The starting design was a 91-residue minibinder set against a STAS domain-containing protein from Micromonosporaceae.

Target sequence: MAFTGITRRAGDAVIGVDLAGELSGPDVVTLQTMIFEAIIEGSPDELIVDLGGVVFLGADGHRALVSGYVVAVEYGTTYRVVSARDQVLGTLRANQTSEMLADSRDLGALLLALLSRPAAGPA

Starting binder sequence: LGFMKVPTKNFSPEKARKIAEAQEKALEEALETLKEAAKEGMDLETLLRKAEEMFDYVVGAKLGDEELFEKQKREFLEIAKKVIEEAIRER

This is the structural model for those sequences.
């Protein structure tokens, strides 16, 4: 399934990024670029990344989502990753990032979580 | 750190610098986290694996420049090793 992403204004200081398809492989670059642009250019109070149309989240796609959180925290943007289901939700839960990416603004918490969990391995 | 760059294929040079700066700040916080864990007894081998994982999550996608990504990861891991080794010697 081909990747698509649409950026929209979801409120006065709220940007939404609606994603669909598979978040893996070359399209991960497009995903990460969209997220970074939304944060840096708009400096919104909140960025909502909607995974409702996403049917597969690869390890590289997951890292791209987390890297968006890292940039968002630096710019004071509340970063919410929402609407994950099926395999996508399972991936977020397996990486223990489901709740953190939904409503966390603390980079230290992310780093401590990475420190405390078993290493996922190089893939 | 001073070595982070973001490829400019998808970003203006100004935006690329802003992203790189945010990533550098996150990696500096990662070094402090690793340093504190070393002081509390975590071993060098484990901490270097965690450093690599932290780098991968901070930087994310390679943004079309795999060589730059790998060079920057090597540089970060070299710094992390020195920071961790110093912290181990001090405990």
């Amino acid at each position: 399934m081909a990747f698509t992403g649409i950026t929209r204004r979801a409120g006065d200081a709220v940007i939404g990024v609606d994603l669909a398809g598979e978040l893996s492989g070359p399209d991960v670059v497009t995903l990460q670029t969209m997220i970074f642009e939304a944060i840096i250019e708009g400096s919104p109070d909140e960025l909502i990344v909607d995974l409702g149309g996403v049917v597969f989240l690869g390890a590289d796609g997951h890292r791209a989502l987390v890297s968006g959180y890292v940039v968002a925290v630096e710019y004071g943007t509340t970063y919410r990753v929402v609407s994950a289901r099926d395999q996508v939700l399972g991936t977020l839960r397996a990486n223990q990032t489901s709740e953190m990416l939904a409503d966390s603004r603390d980079l230290g918490a992310l780093l401590l979580a990475l420190l405390s969990r078993p290493a996922a391995g190089p893939a | 750190l001073g070595f982070m760059k973001v490829p400019t294929k998808n970003f203006s040079p100004e935006k690329a610098r802003k992203i790189a700066e945010a990533q550098e700040k996150a990696l500096e916080e990662a070094l402090e986290t690793l340093k504190e864990a070393a002081k509390e007894g975590m071993d060098l081998e484990t901490l270097l694996r965690k450093a690599e994982e932290m780098f991968d999550y901070v930087v994310g996608a390679k943004l079309g420049d795999e060589e730059l990504f790998e060079k920057q990861k090597r540089e970060f891991l070299e710094i992390a090793k020195k920071v961790i080794e110093e912290a181990i010697r001090e405990r």

No binding was measured; all structures and outcomes here are computational predictions.

The binder lay across a mostly helical surface. Its first helix ran from the target's Phe36, Ile40 and Glu41, past Glu74, to Leu111 and Leu115. Its second helix also met those leucines and set Tyr57 among the target's His62, Val66, Asn95 and Arg117. All mutations below were in the binder.

## Mutant 1

Valine 59, in the second helix, was changed to glutamate. Its backbone had hydrogen-bonded to target Gln32. My read of the prediction was a probable loss in affinity. That bond survived, but binder Glu29 lost its bond to the backbone of target Gly108. The local contacts did not explain the result.

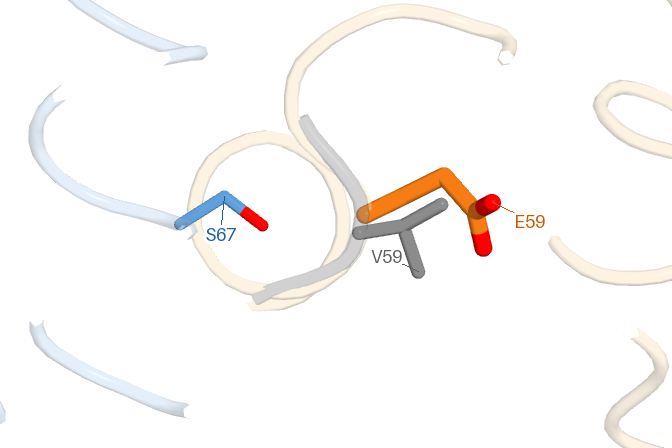
Valine 59 to glutamate near target Ser67, with the old side chain gray, the new one orange and target residues blue. In every panel, a dashed line is a polar contact in that particular model; the discussion ignores those that don't recur across predictions.

## Mutant 2

This mutant combined phenylalanine 11 to leucine, lysine 50 to glutamate and valine 58 to serine. On the target, Phe11 had touched Thr33, Phe36 and Glu37, Lys50 had hydrogen-bonded to the Leu114 and Arg117 backbone, and Val58 had rested on Val70. Relative to the running best, predicted binding was greatly reduced. Leu11 kept only target Thr33, Ser58 scarcely reached Val70, and Glu50 traded the hydrogen bonds for a salt bridge to Arg117. The new charge pair apparently could not offset the combined losses.

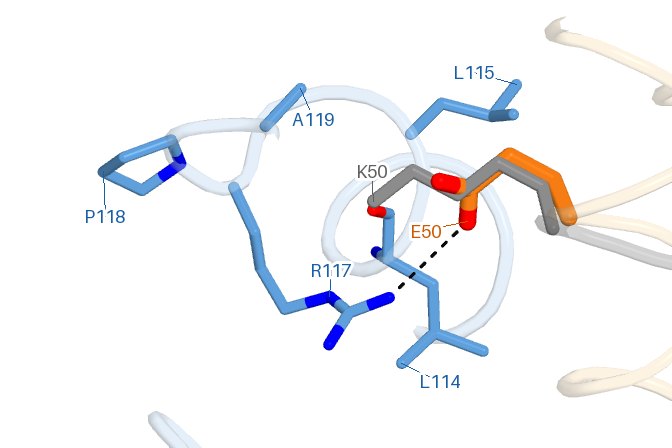
Lysine 50 to glutamate, with target Leu114, Leu115 and Arg117.

## Mutant 3

The mutations were alanine 30 to glycine, lysine 50 to aspartate and glutamate 53 to lysine. Ala30 had touched target Leu111, Lys50 had bonded to the target backbone, and Glu53 had paired with target Arg117. In the modelled complex, this variant bound less favorably than the running best. Gly30 made no lasting contact, while Asp50 and Lys53 met only target Leu115. Losing the polar links may have mattered, as may glycine's tendency to loosen helices.

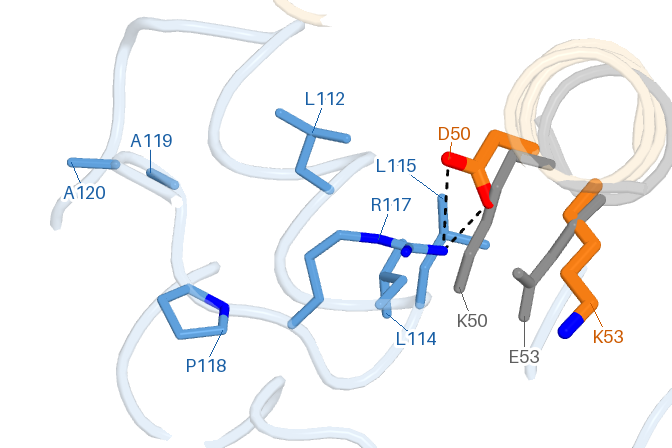
Lysine 50 to aspartate and glutamate 53 to lysine, with target Leu114, Leu115 and Arg117.

## Mutant 4

Isoleucine 19, which lay against target Phe36 and Ile40 from the first helix, became glutamine. The predicted verdict was severe impairment. Gln19 kept Phe36 but lost Ile40, and binder Tyr57 lost its backbone bond to target Ser67. A polar amide probably fitted this hydrophobic patch poorly.

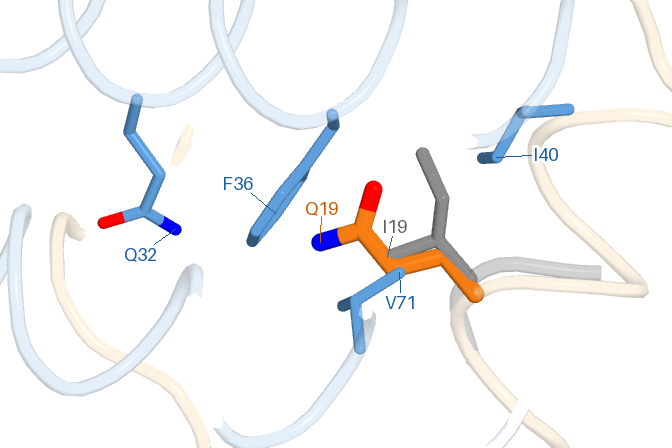
Isoleucine 19 to glutamine, with target Phe36, Ile40 and Val71.

## Mutant 5

Lysine 18 to valine came with lysine 50 to phenylalanine and glutamate 53 to tryptophan. Lys18 had touched target Ile40, and the other two had made polar links around target Leu114 and Arg117. Once these were introduced, the modelled interaction weakened. Val18 met target Tyr75, Phe50 met Leu115, and Trp53 lay on Arg117 and Ala119. Aromatic packing seemed a poor substitute for the hydrogen bonds and salt bridge, though no mutation was isolated.

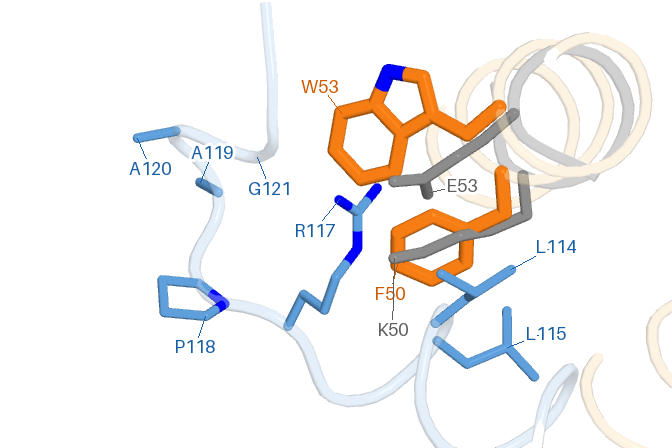
Lysine 50 to phenylalanine and glutamate 53 to tryptophan, with target Leu115, Arg117 and Ala119.

## Mutant 6

Alanine 61, a loop residue touching target Val29 and Gln32, became isoleucine. The model expected binding to fall. Ile61 kept those contacts and added target Val28 and Asp60. Placing a greasy group against an acid may have been costly, but the contacts gave no clear cause.

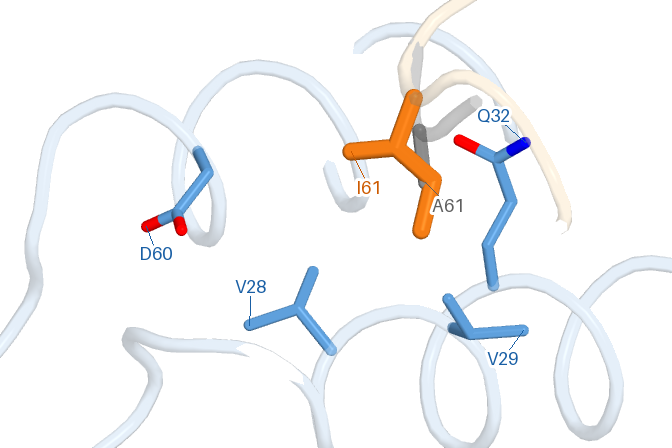
Alanine 61 to isoleucine, with target Val28, Val29, Gln32 and Asp60.

## Mutant 7

Aspartate 56, in the second helix, became leucine. It had only grazed target Arg63. I read the prediction as a probable gain in affinity, and Leu56 was carried forward in the new running best. It too hardly touched Arg63. Elsewhere, binder Lys18 gained a backbone hydrogen bond to target Tyr75, and binder Thr33 reached target Leu111. The benefit was probably indirect, perhaps because leucine suits a helix better than aspartate does.

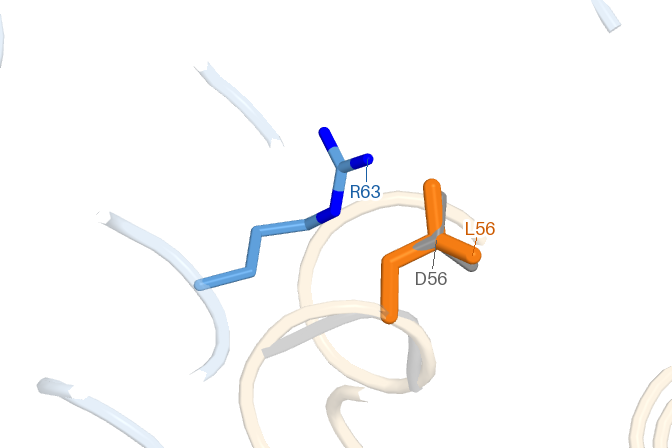
Aspartate 56 to leucine, with target Arg63.

## Mutant 8

The mutations were asparagine 10 to tyrosine, threonine 33 to tyrosine and arginine 49 to glutamate. Binder Thr33 had touched target Leu111, while Asn10 and Arg49 had only skirted the interface. Their predicted effect was to improve binding, and all three joined Leu56 in the running best. Tyr33 spread over target Gly108, Leu111, Leu112 and Leu115, Tyr10 met target Val29, and Glu49 stayed peripheral. Covering the leucine patch with a ring was a plausible source of the gain, but credit could not be divided.

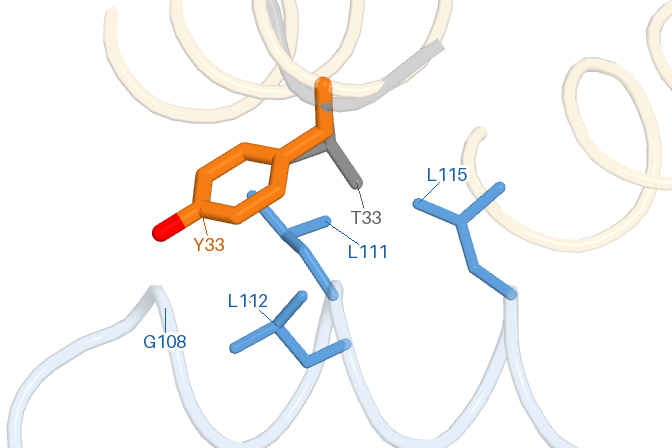
Threonine 33 to tyrosine, with target Gly108, Leu111, Leu112 and Leu115.

## Mutant 9

This mutant joined glutamate 29 to tyrosine, leucine 34 to tyrosine and glutamate 53 to aspartate. On the target, Glu29 had touched Leu107 and Leu111, Leu34 had brushed Leu115, and Glu53 had met Leu114 and Arg117. In the model, the variant bound far less favorably than the running best. Tyr29 exchanged Leu107 for Gly108, Tyr34 rested on Leu115, and Asp53 kept the salt bridge but lost Leu114. Binder Lys18 and Ala22 also lost contacts, suggesting that the added bulk shifted the first helix.

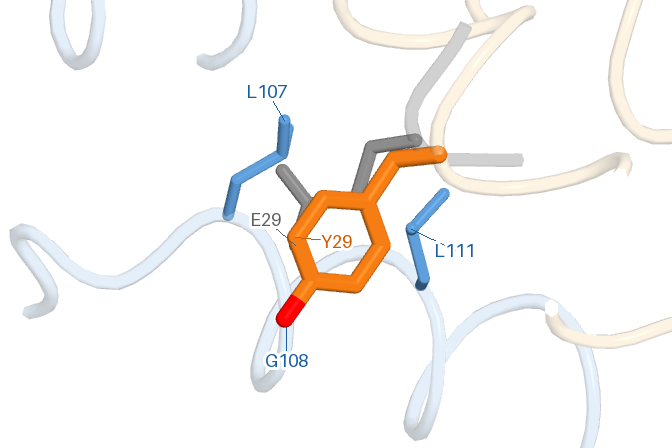
Glutamate 29 to tyrosine, with target Leu107, Gly108 and Leu111.

## Mutant 10

Leucine 63, a loop residue just within reach of target Val29, Gln32 and Thr33, became phenylalanine. The computed verdict was heavy impairment. Phe63 pressed against target Val29, Gln32 and Phe36, but binder Lys18 let go of target Ile40 and Tyr75. The ring may have gained its contacts by displacing the binder.

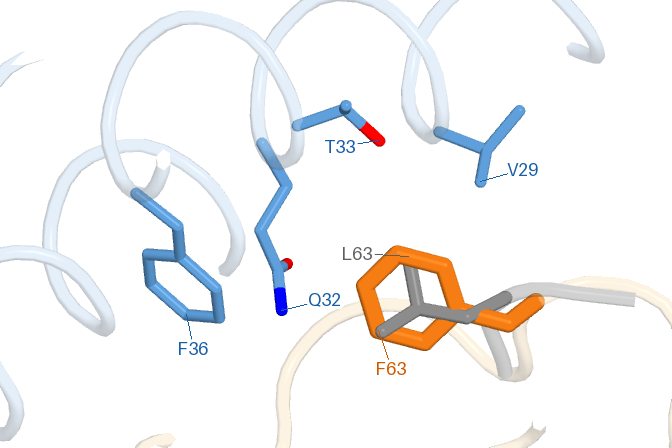
Leucine 63 to phenylalanine, with target Val29, Gln32, Thr33 and Phe36.

## Mutant 11

The mutations were phenylalanine 11 to serine, leucine 47 to tryptophan and leucine 56 to glutamine. Phe11 had covered target Thr33 and Phe36, while the leucines had grazed target Leu115 and Arg63, respectively. With these in place, the predicted interaction weakened. Ser11 lost both partners, Trp47 settled on Leu115, and Gln56 stayed marginal. Removing the Phe11 ring was a likely contributor, though it was not tested alone.

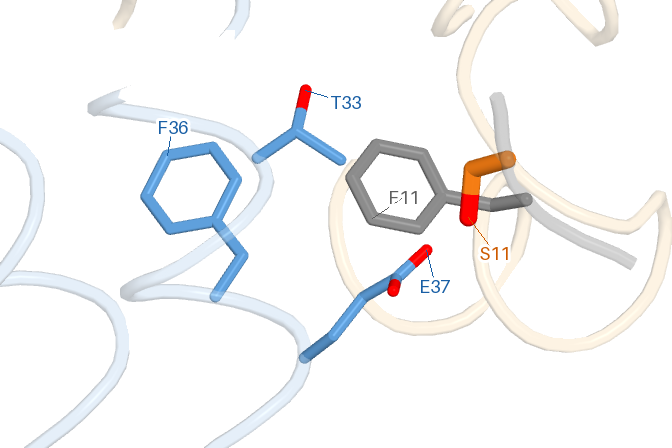
Phenylalanine 11 to serine, with target Thr33, Phe36 and Glu37.

## Mutant 12

Glutamate 29 to tryptophan came with leucine 47 to serine and leucine 63 to proline. Glu29 had lain on target Leu107 and Leu111, and both leucines had sat at the interface's fringe. The model expected binding to fall steeply. Trp29 added target Gly108, Ser47 and Pro63 made no stable contacts, and binder Lys18 lost target Ile40. Crowding at position 29 or the loss of leucines supporting the binder's fold could have been responsible.

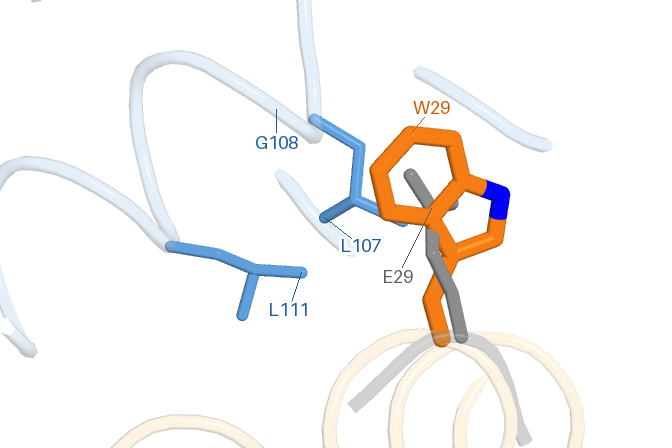
Glutamate 29 to tryptophan, with target Leu107, Gly108 and Leu111.

## Mutant 13

Lysine 50 became threonine. It had lain on target Leu114 and Leu115 and hydrogen-bonded to the Leu114 and Arg117 backbone. My reading of the model was a probable loss in affinity. Thr50 kept the packing but neither bond, and binder Lys18 lost its contacts. Threonine was presumably too short to reach the backbone carbonyls where the target's helix ended.

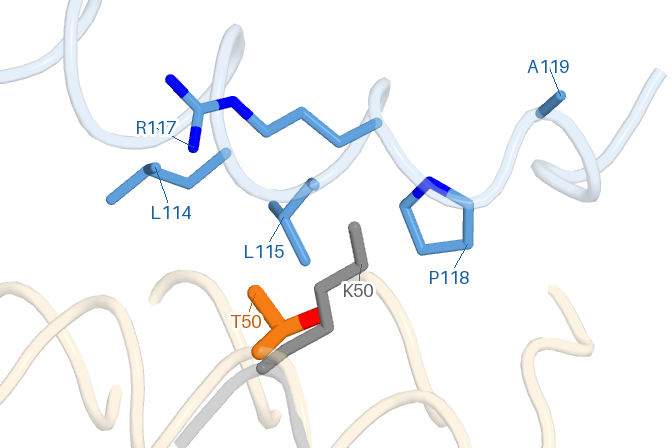
Lysine 50 to threonine, with target Leu114, Leu115 and Arg117.

## Mutant 14

Isoleucine 19, still against target Phe36 and Ile40, became valine. This reduced predicted binding sharply relative to the running best. Val19 kept both partners, and binder Lys18 lost its bond to target Tyr75. These changes hardly explained so large an effect, although with the glutamine result they suggested a need for isoleucine's exact size and shape.

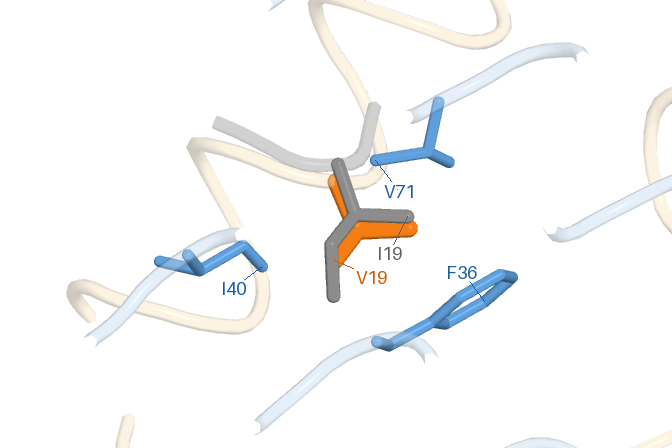
Isoleucine 19 to valine, with target Phe36, Ile40 and Val71.

## Mutant 15

Lysine 25, which formed a salt bridge from the first helix to target Glu74, became tyrosine. The modelled variant bound much less favorably than the running best. Tyr25 hardly reached Glu74, and binder Glu29, Tyr33 and Glu53 each lost a target leucine contact. The charge pair had probably helped hold the helix in position.

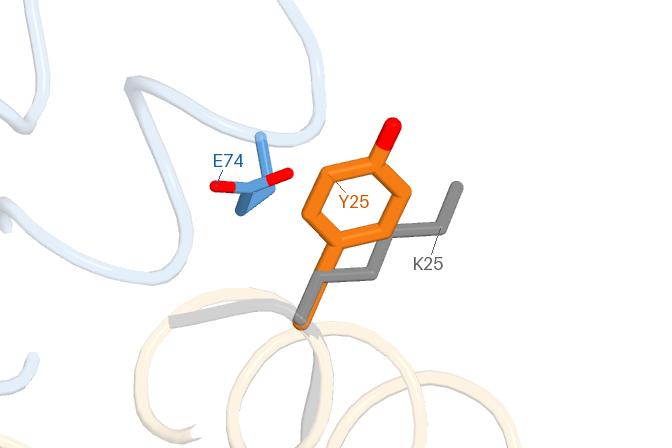
Lysine 25 to tyrosine, with target Glu74.

## Mutant 16

The mutations were phenylalanine 11 to leucine, isoleucine 19 to leucine and lysine 50 to arginine. Phe11 and Ile19 had shared target Phe36, with Ile19 also on Ile40, and Lys50 had bonded to the target backbone. The predicted verdict was major impairment. Leu11 lost Phe36 and Leu19 lost Ile40, while Arg50 kept the backbone bonds and added one to target Leu115. Poorer hydrophobic fit seemed the likelier cause, but arginine's own effect remained unknown.

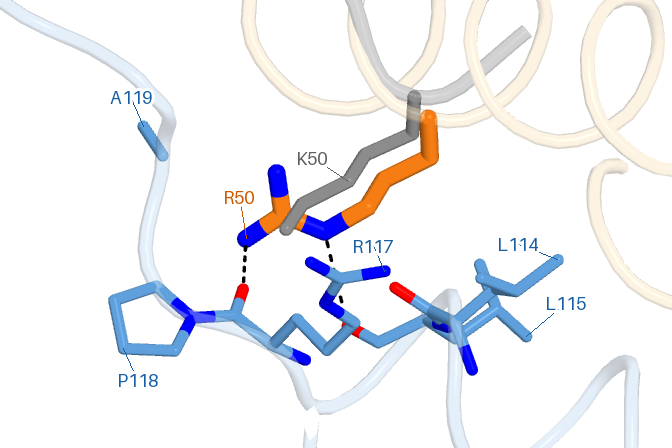
Lysine 50 to arginine, with target Leu114, Leu115 and Arg117.

## Mutant 17

This mutant combined alanine 30 to isoleucine, tyrosine 33 to glutamate and alanine 37 to valine. Tyr33 had covered the target's leucine patch, which both alanines had only brushed. Once these were introduced, the computed interaction weakened. Ile30 met target Leu111 and Val37 stayed marginal, while Glu33 lost target Gly108 and Leu112. Binder Glu29 also came close to the like-charged target Glu74. That repulsion and an acid on the leucine patch may both have contributed.

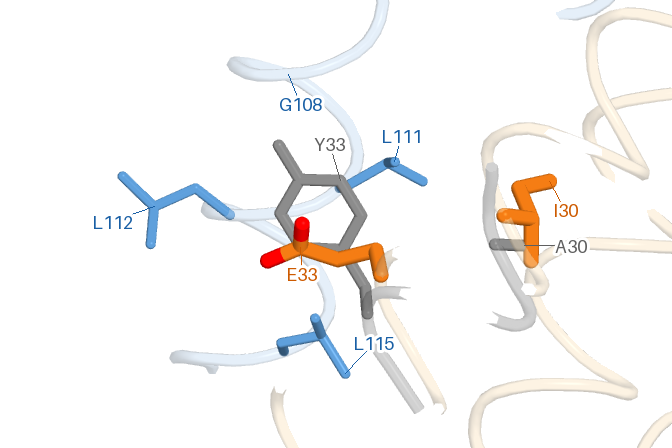
Tyrosine 33 to glutamate and alanine 30 to isoleucine, with target Gly108, Leu111, Leu112 and Leu115.

## Mutant 18

Alanine 26, in the first helix, became leucine. It had lightly touched target Val70, Leu107 and Leu111. The model expected binding to drop substantially. Leu26 engaged all three, but binder Glu29 lost target Leu107, Val58 lost target Val70, and Tyr57 lost its bond to target Ser67. The larger side chain probably wedged the surfaces apart.

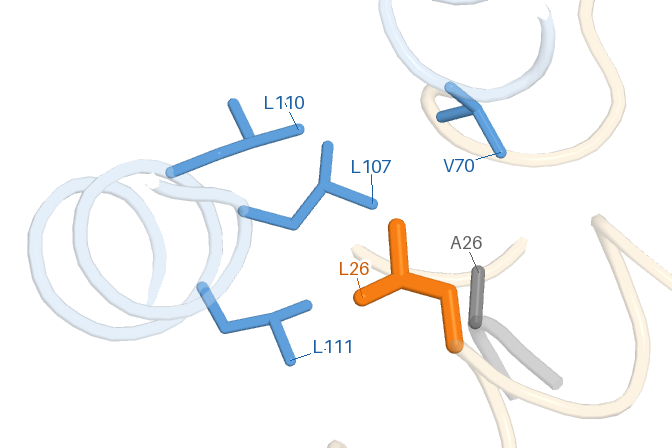
Alanine 26 to leucine, with target Val70, Leu107 and Leu111.

## What the predictions favored

The best design was mutant 8, carrying asparagine 10 to tyrosine, threonine 33 to tyrosine, arginine 49 to glutamate and aspartate 56 to leucine. It was predicted to bind far better than the start, with a confidently modelled interface.

Final binder sequence: LGFMKVPTKYFSPEKARKIAEAQEKALEEALEYLKEAAKEGMDLETLLEKAEEMFLYVVGAKLGDEELFEKQKREFLEIAKKVIEEAIRER

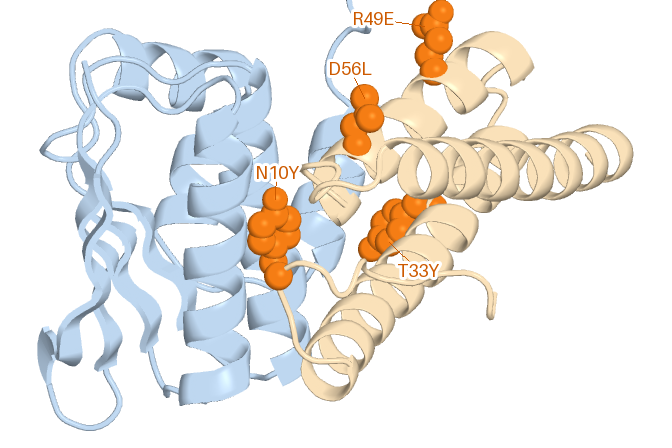
The final complex, with the target pale blue, the binder pale orange and side chains that differ from the start as orange spheres.

The predictions favored close hydrophobic fit on two target patches. The one around Phe36 and Ile40 suited isoleucine at binder position 19 and, less certainly, phenylalanine at 11. The one formed by Leu111, Leu112 and Leu115 suited a broad ring such as binder Tyr33. Leucine at binder position 56 helped from the periphery.

Among polar contacts, the predictions favored binder Lys25 opposite target Glu74, a long hydrogen-bond donor such as binder Lys50 at the target's helix end, and probably an acid at binder position 53 facing target Arg117. Binder Tyr57 and the Lys15 salt bridges to target Glu37 and Glu41 also carried the interface, but those residues were never varied.

The changes to avoid were polar groups on the hydrophobic patches, even modest reshaping of binder Ile19, and extra bulk at binder positions 26, 61, 63 and possibly 29, where added local contacts came with weaker predicted binding.